The starting design is a 72-residue minibinder that lays two helices, and the loop-rich stretch between them, across the bacterial ribonuclease VapC.

Target sequence: MFVLDTNVISETFKPRPDAGVATWMDSSLATRSYVTAMTKAELLVGLANMPDGKRKAALGSVIGAFFTTWLKTPVLAFGDREAEAYAEIVSKRRFLGRPIREFDAQIASVARSRGFAVVTRNVADFSDCGINIVNPWEGA

Starting binder sequence: VKTAEEIQKQFRKVQRDFFRAIFGDDAGVDFFNPKSWEDVDEDSAHFKRAVRTFEANVRGVDRSLAELERAQ

Structure prediction before any mutation:
Amino acid sequence: MFVLDTNVISETFKPRPDAGVATWMDSSLATRSYVTAMTKAELLVGLANMPDGKRKAALGSVIGAFFTTWLKTPVLAFGDREAEAYAEIVSKRRFLGRPIREFDAQIASVARSRGFAVVTRNVADFSDCGINIVNPWEGA
Amino acid sequence: VKTAEEIQKQFRKVQRDFFRAIFGDDAGVDFFNPKSWEDVDEDSAHFKRAVRTFEANVRGVDRSLAELERAQ
Repeated sequence: MFVLDTNVISETFKPRPDAGVATWMDSSLATRSYVTAMTKAELLVGLANMPDGKRKAALGSVIGAFFTTWLKTPVLAFGDREAEAYAEIVSKRRFLGRPIREFDAQIASVARSRGFAVVTRNVADFSDCGINIVNPWEGA
Repeated sequence: VKTAEEIQKQFRKVQRDFFRAIFGDDAGVDFFNPKSWEDVDEDSAHFKRAVRTFEANVRGVDRSLAELERAQ
């Protein structure tokens, strides 16, 4: 099972996505992939920042179709279940002198609490979090 | 009846075709950046056609999913 980082989803919204990402997202592994509420929030912030109009409505439809038609798994929340993993991840990364960004720590804690891997371009952002990492840009 | 993998490919093609219709082959486009959309004429026949085509093709993906669900 996999958790998709925001940069993977953003890549699929390009006219010419990276070939490795496209291949990974077309594979049977993608059918067993999840998205966190934090990643959904990032995408919706991007939409909210657009000026009102038909262009904003069109982007909203594309984002909506991703979550209602493509994504068959439930959106995963950061909650009480993730709290211990979050504290361990943040504390360890700070101890190692490589503090982790808040959003990344939340994504990592959701993945770790479920034994899921994280799919991302930025392997270093998730190192030492007690999770397996897949980089589809390099695995193509 | 299409497999789940084939349906995901179908959806990704729908998504890719939409963004190509709007932005061409511009690999540097960040369509979560409002500036990428500044030159997109939302009242053009081309834009309206791209949106209608996208919506129709998403319904096609939904039909493929419904067929797979019934076969399982």

Every structure here is computed, and every verdict on binding is a prediction from the modelled interface, not a measurement.

On the binder's first helix, F11, F18 and F19 cover a hydrophobic surface that includes target F13, V62, F66 and W70. In the middle stretch, binder F32 and W37 reach further nonpolar residues, while E42 and D43 pair with target R55 and K54. The third helix follows the target from K54 to K72. Each mutant is made from the best design so far, the incumbent, and compared with it.

## Mutant 1: E55K

Binder E55, on the third helix, has no steady target contact. The sequence containing E55K is predicted to bind about as tightly as the incumbent, which stays. The lysine only grazes target S61, so its charge probably matters little.

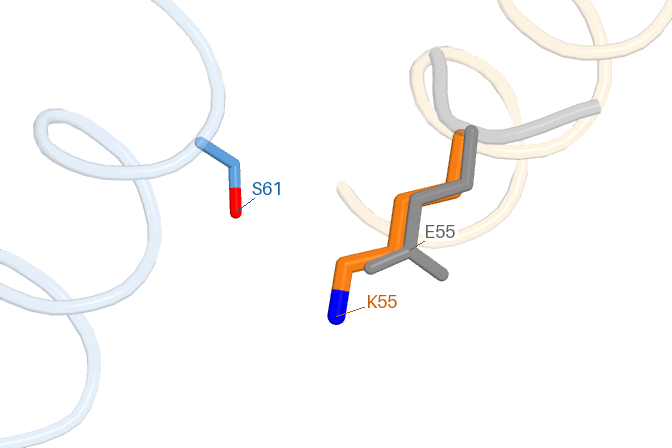
E55K beside target S61, with the old side chain gray, the new one orange and the target blue. Only one of the repeated predictions is pictured each time, with dashes for its possible hydrogen bonds; the text follows the consensus of the predictions, so the two can differ.

## Mutant 2: D25E

Binder D25 rests against target R16 from a loop. In the D25E variant, predicted binding is about as strong as in the incumbent, and the mutation is dropped. Glutamate adds a salt bridge to that arginine, perhaps too exposed to water to contribute much.

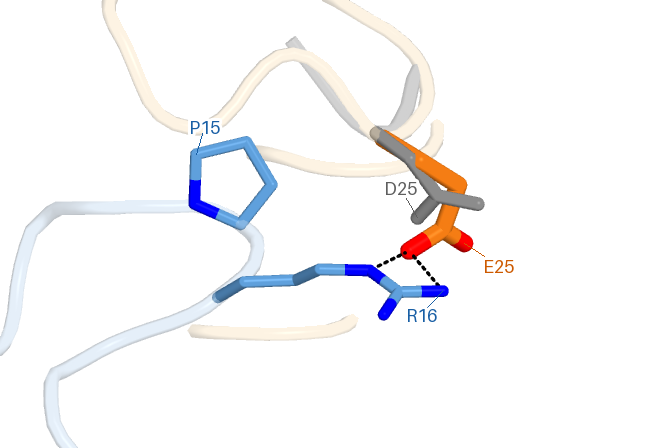
D25E with target P15 and R16.

## Mutant 3: E5V, Q8K, P34Q

On the binder's first helix, E5 skims target D26, S27, S28 and T31, and Q8 lies against target T31 and W70. Binder P34, on the second helix, brushes target N49 and P51. Predicted binding under E5V, Q8K and P34Q is improved, and this mutant becomes the incumbent.

V5 settles against target S28, and Q34 against target M50. K8 keeps the glutamine's partners, adds target A30 and hydrogen-bonds to the backbone of target W70. Any of these closer contacts could underlie the gain.

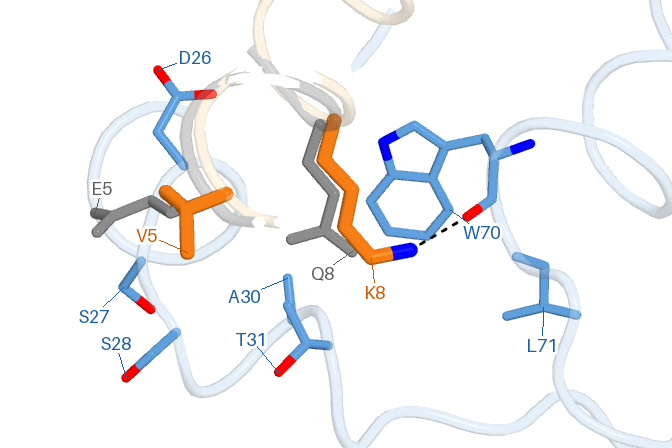
Q8K and E5V near target S28, A30, T31 and W70.

## Mutant 4: F18L, V40I, F47P

Binder F18 covers target V62, loop residue V40 holds target R55 by packing and a backbone hydrogen bond, and third-helix F47 lies across target K54, R55 and A58. In this binder, F18L, V40I and F47P together greatly reduce predicted binding and are discarded. The mutant cannot be placed reliably on the target. Losing two aromatic rings and putting proline in a helix are both plausible causes.

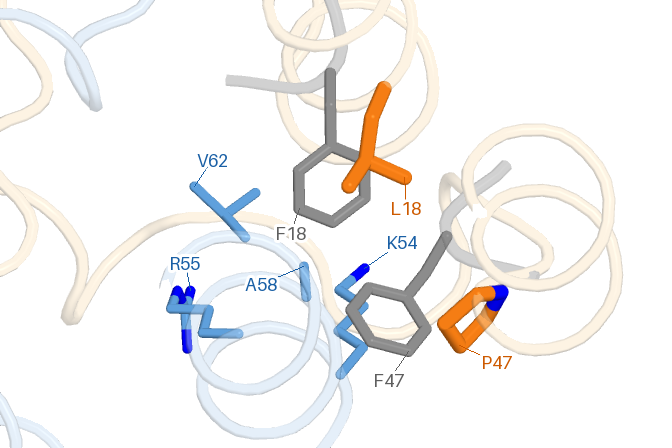
F47P and F18L with target K54, R55, A58 and V62.

## Mutant 5: Q15V, G24F, V61H

In the binder, first-helix Q15 meets target F13, loop residue G24 grazes target P15, and third-helix V61 contacts target T69. The sequence containing Q15V, G24F and V61H is predicted to bind more loosely and is not kept. V15 and H61 retain their partners, F24 finds none, and binder K8 and V58 lose contact with target A30 and A65, respectively. No single mutation can be blamed.

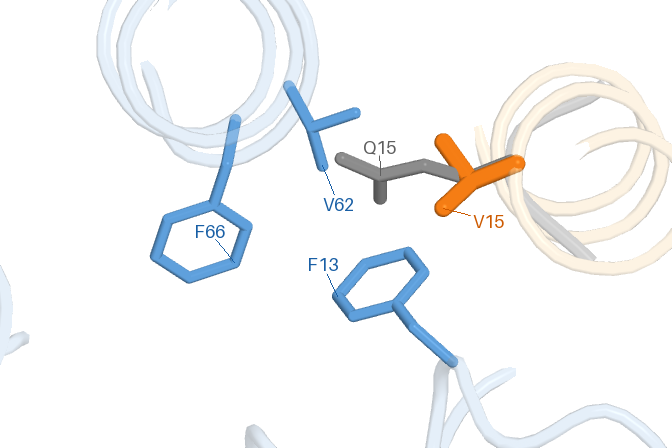
Q15V with target F13, V62 and F66.

## Mutant 6: F47I

Binder F47 spans target K54, R55 and A58. In the F47I variant, modelled binding is weaker than in the incumbent, so phenylalanine stays. Isoleucine scarcely reaches the two basic residues, and binder V40 loses its hold on target R55. A flat ring probably fits their long aliphatic stems better and helps position the neighbouring loop.

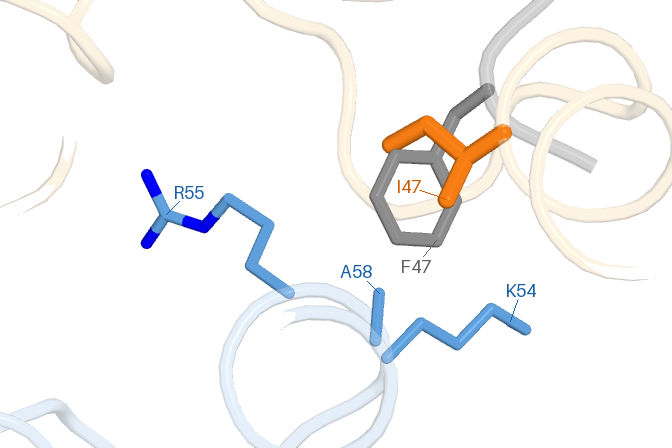
F47I with target K54, R55 and A58.

## Mutant 7: Q15Y, F19W, D43E

Binder Q15 touches target F13, binder F19 touches target F13 and V62, and binder D43 forms a salt bridge with target K54. Predicted binding under Q15Y, F19W and D43E is roughly preserved, and the incumbent stands.

Y15 adds hydrogen bonds to the target backbone at V62 and F66, W19 covers target F13 to P15, and E43 keeps the bridge. Binder F31, F32 and E42 each lose a contact, so gains and losses may cancel.

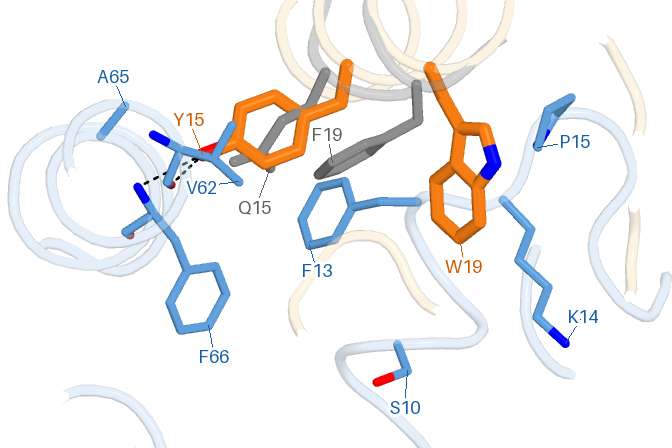
Q15Y and F19W near target F13, K14, P15, V62 and F66.

## Mutant 8: K8H, R20K, F47W

Binder K8 contacts target A30, T31 and W70, first-helix R20 hydrogen-bonds to the backbone of target P15, and binder F47 covers target K54, R55 and A58. Together, K8H, R20K and F47W reduce predicted binding and are set aside.

H8 gains a hydrogen bond to target W70 but leaves A30, and K20 loses the arginine's hydrogen bond. W47 keeps the ring's partners, yet binder V40 again releases target R55. The cost could arise at any of the three sites.

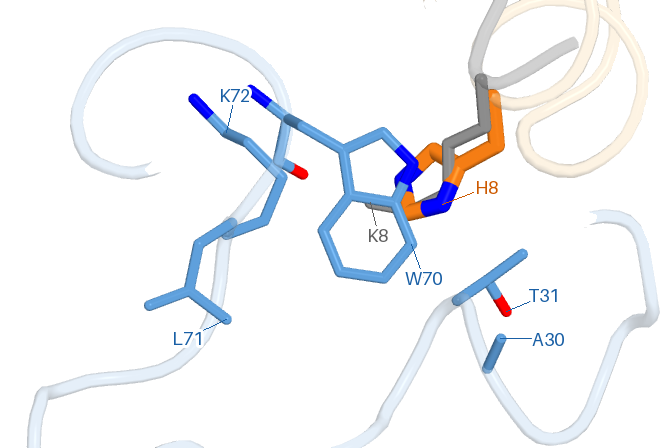
K8H near target A30, T31 and W70.

## Mutant 9: Q15R

Binder Q15 lies against target F13. The sequence containing Q15R is expected to bind more loosely, so glutamine remains. Arginine adds a hydrogen bond to target T12 and contact with target V62, which does not explain the loss. Placing a charge against this hydrophobic surface may be costly.

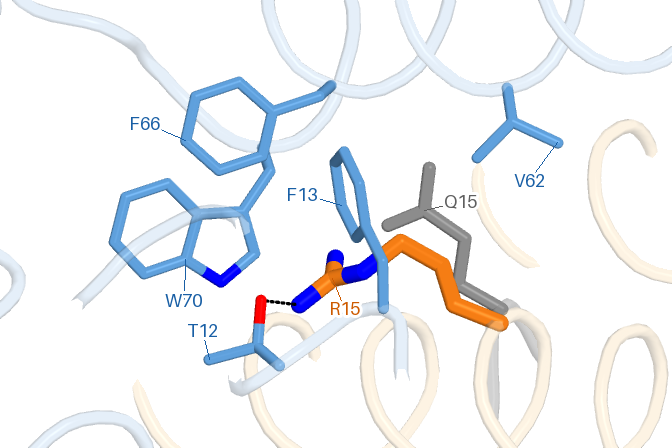
Q15R near target T12, F13 and V62.

## Mutant 10: F19K, F32Y, V40E

Binder F19 covers target F13 and V62, loop residue F32 nestles among target S10, L43 and I63, and binder V40 holds target R55. In the variant with F19K, F32Y and V40E, predicted binding is far weaker than in the incumbent, which is retained. No reliable bound arrangement emerges. All three mutations put polar groups at nonpolar packing positions, a likely shared cause.

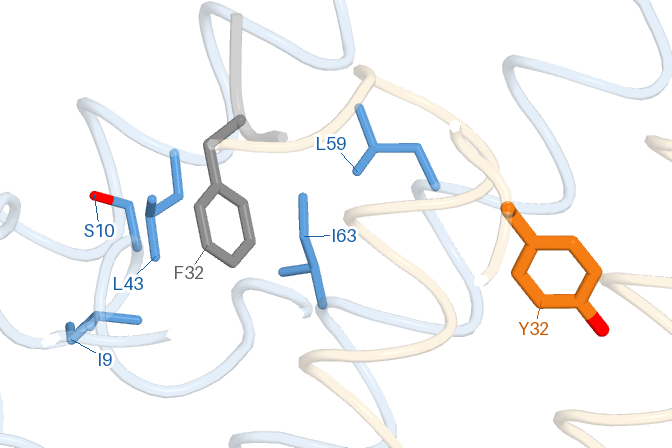
F32Y, laid onto the earlier design's pose, near target S10, L43, L59 and I63.

## Mutant 11: F47M

The ring of binder F47 rests on target K54, R55 and A58. Predicted binding under F47M is impaired, and the mutation is dropped. Methionine only brushes target K54 and A58, while target R55 loses its hydrogen bonds to binder W37 and V40 and its packing with the latter. Hydrophobicity alone appears insufficient here.

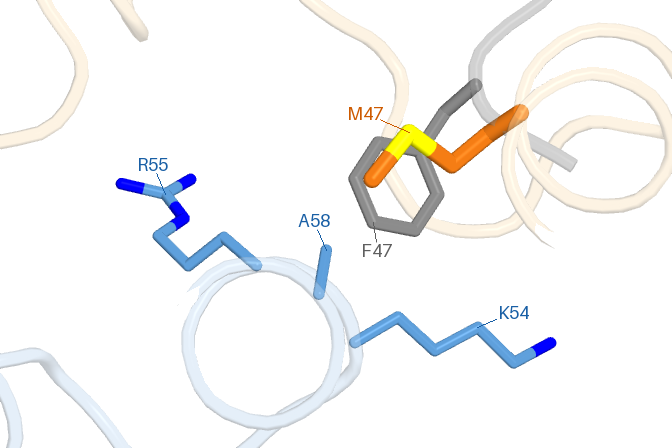
F47M with target K54, R55 and A58.

## Mutant 12: L65W

Binder L65, late in the third helix, contacts target T69 and K72. In this binder, L65W boosts predicted binding and is carried forward. Tryptophan stays against target K72 and hydrogen-bonds to the backbone of target T69. Its broad ring and hydrogen-bond donor, which leucine lacks, seem to outweigh the loss of binder V40's backbone hydrogen bond.

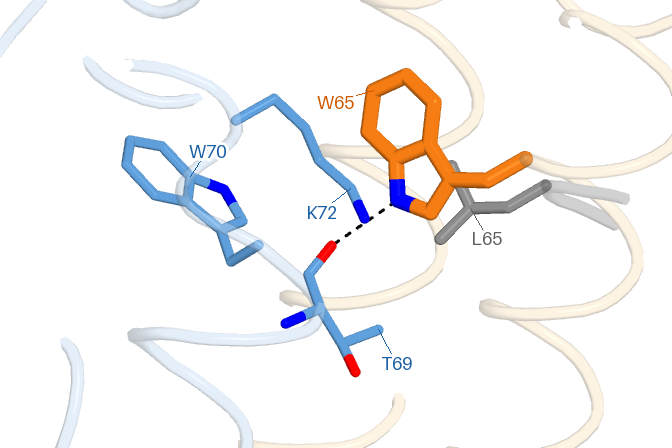
L65W with target T69, W70 and K72.

## Mutant 13: F31V

Binder loop residue F31 touches target F13, L59 and I63. The sequence containing F31V is predicted to bind more tightly and becomes the incumbent. Valine keeps only target F13, but binder F32 now reaches that residue too, and binder Q15 and R16 gain target V62 and P17, respectively. The smaller side chain may let its neighbours settle.

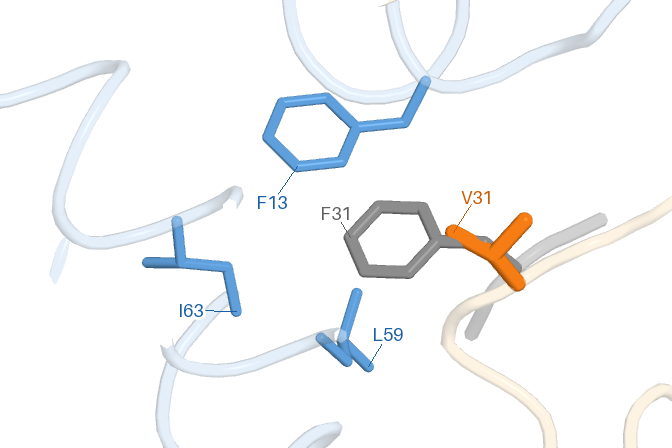
F31V with target F13, L59 and I63.

## Mutant 14: V5M

Binder V5 sits against target S28. In the V5M variant, computed binding is about as strong as in the incumbent, so valine stays. Methionine also reaches target S27, but extra contact at this polar edge seems to offer little.

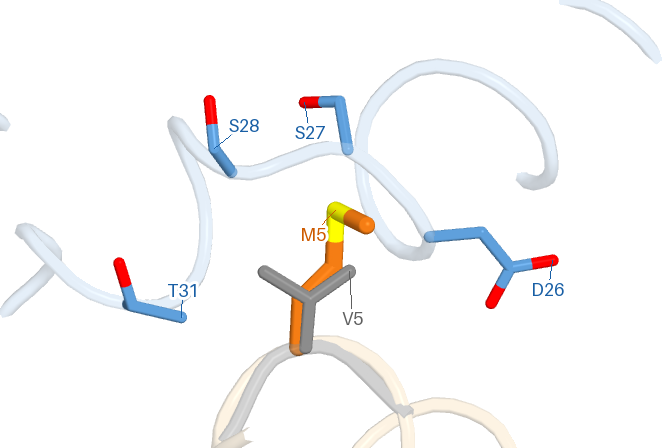
V5M with target D26, S27, S28 and T31.

## Mutant 15: V5A, Q34P, E55K

Binder V5 contacts target S28, binder Q34 contacts target M50 and P51, and binder E55 has no steady partner. Predicted binding under V5A, Q34P and E55K is essentially preserved, and none is adopted.

A5 and K55 merely skim the target, and P34 retains target M50. Tolerance at positions 5 and 34 suggests that Q8K mattered most in mutant 3, although it is never tested alone.

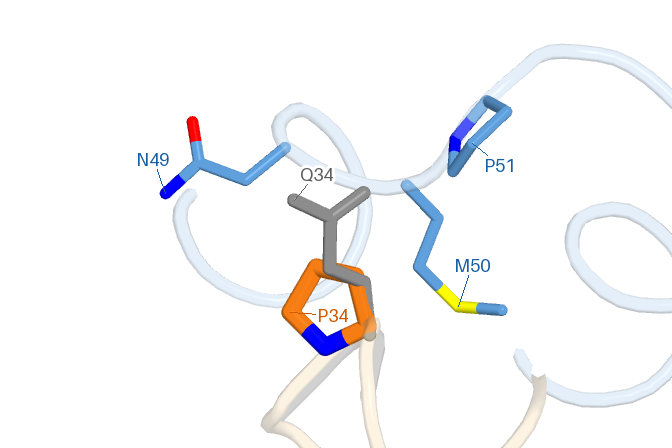
Q34P with target N49, M50 and P51.

## Mutant 16: A27I

Binder loop residue A27 lightly touches target K14 and R16. In this binder, A27I does not appreciably alter predicted binding and is not kept. Isoleucine lies against target R16, probably burying too little surface to matter.

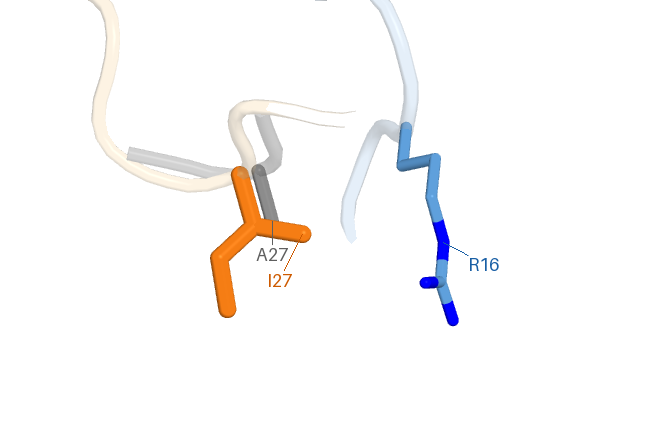
A27I beside target R16.

## Mutant 17: D62H

Binder D62, on the third helix, hydrogen-bonds to target T69. The sequence containing D62H is predicted to bind with much the same tightness, leaving the incumbent in place. Histidine keeps the bond and presses against the threonine as binder V58 leaves it, apparently an even exchange.

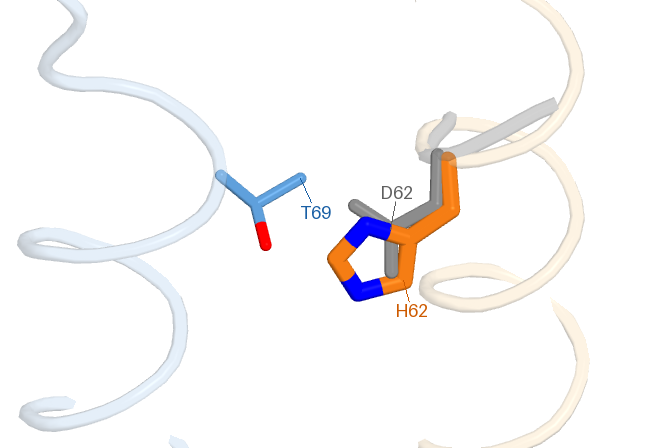
D62H beside target T69.

## Mutant 18: F11H

Binder F11 sits among target A65, F66, T69 and W70. In the F11H variant, predicted binding is about as strong as in the incumbent, which stays. Histidine keeps all these partners except target F66, and binder Q15 gains a hydrogen bond to the backbone of target T12. A smaller, more polar ring seems adequate.

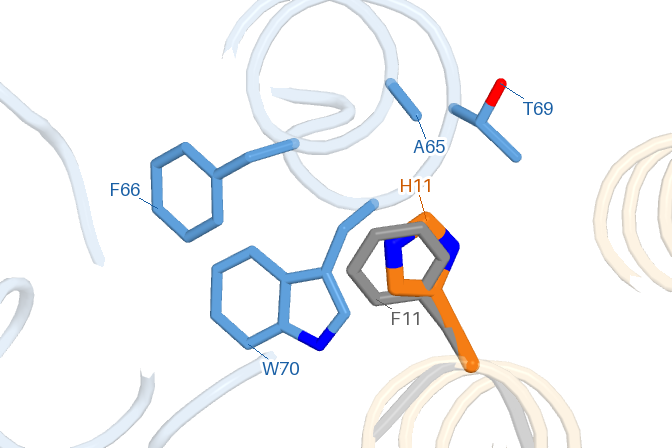
F11H with target A65, F66, T69 and W70.

## The resulting design

The best design overall carries E5V, Q8K, F31V, P34Q and L65W, and is predicted to bind far better than the start.

Final binder sequence: VKTAVEIKKQFRKVQRDFFRAIFGDDAGVDVFNQKSWEDVDEDSAHFKRAVRTFEANVRGVDRSWAELERAQ

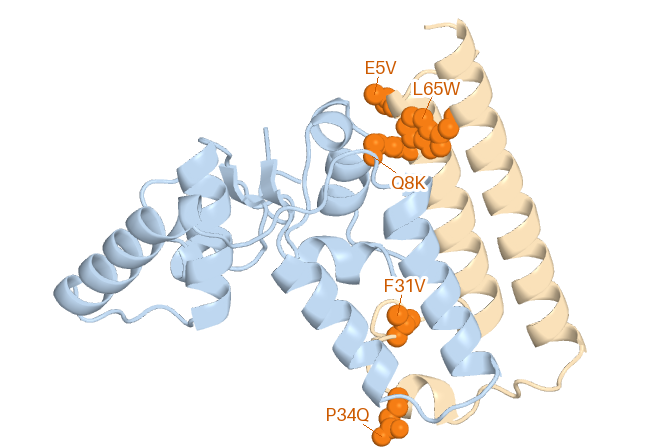
The final complex, with the target pale blue, the binder pale orange and the side chains that differ from the start as orange spheres.

The predictions favor a nonpolar centre, with binder F18, F19 and F32 covering target F13, L43, L59, V62 and I63, although the evidence for these positions comes from combined mutations. Beside them, valine suits binder position 31 better than phenylalanine. Around target K54 and R55, the favored arrangement is phenylalanine at binder position 47, with W37, V40 and the acidic E42 and D43 alongside. Near target T69 and W70, the models favor side chains that both pack and donate a hydrogen bond to the backbone: tryptophan at binder position 65 and, less certainly, lysine at 8.

Binder positions 5, 11, 25, 27, 34, 55 and 62 tolerate the alternatives tried. The predictions argue against isoleucine or methionine at 47 and arginine at 15 and, from combined mutations only, against proline at 47 or added polarity at 19, 32 and 40.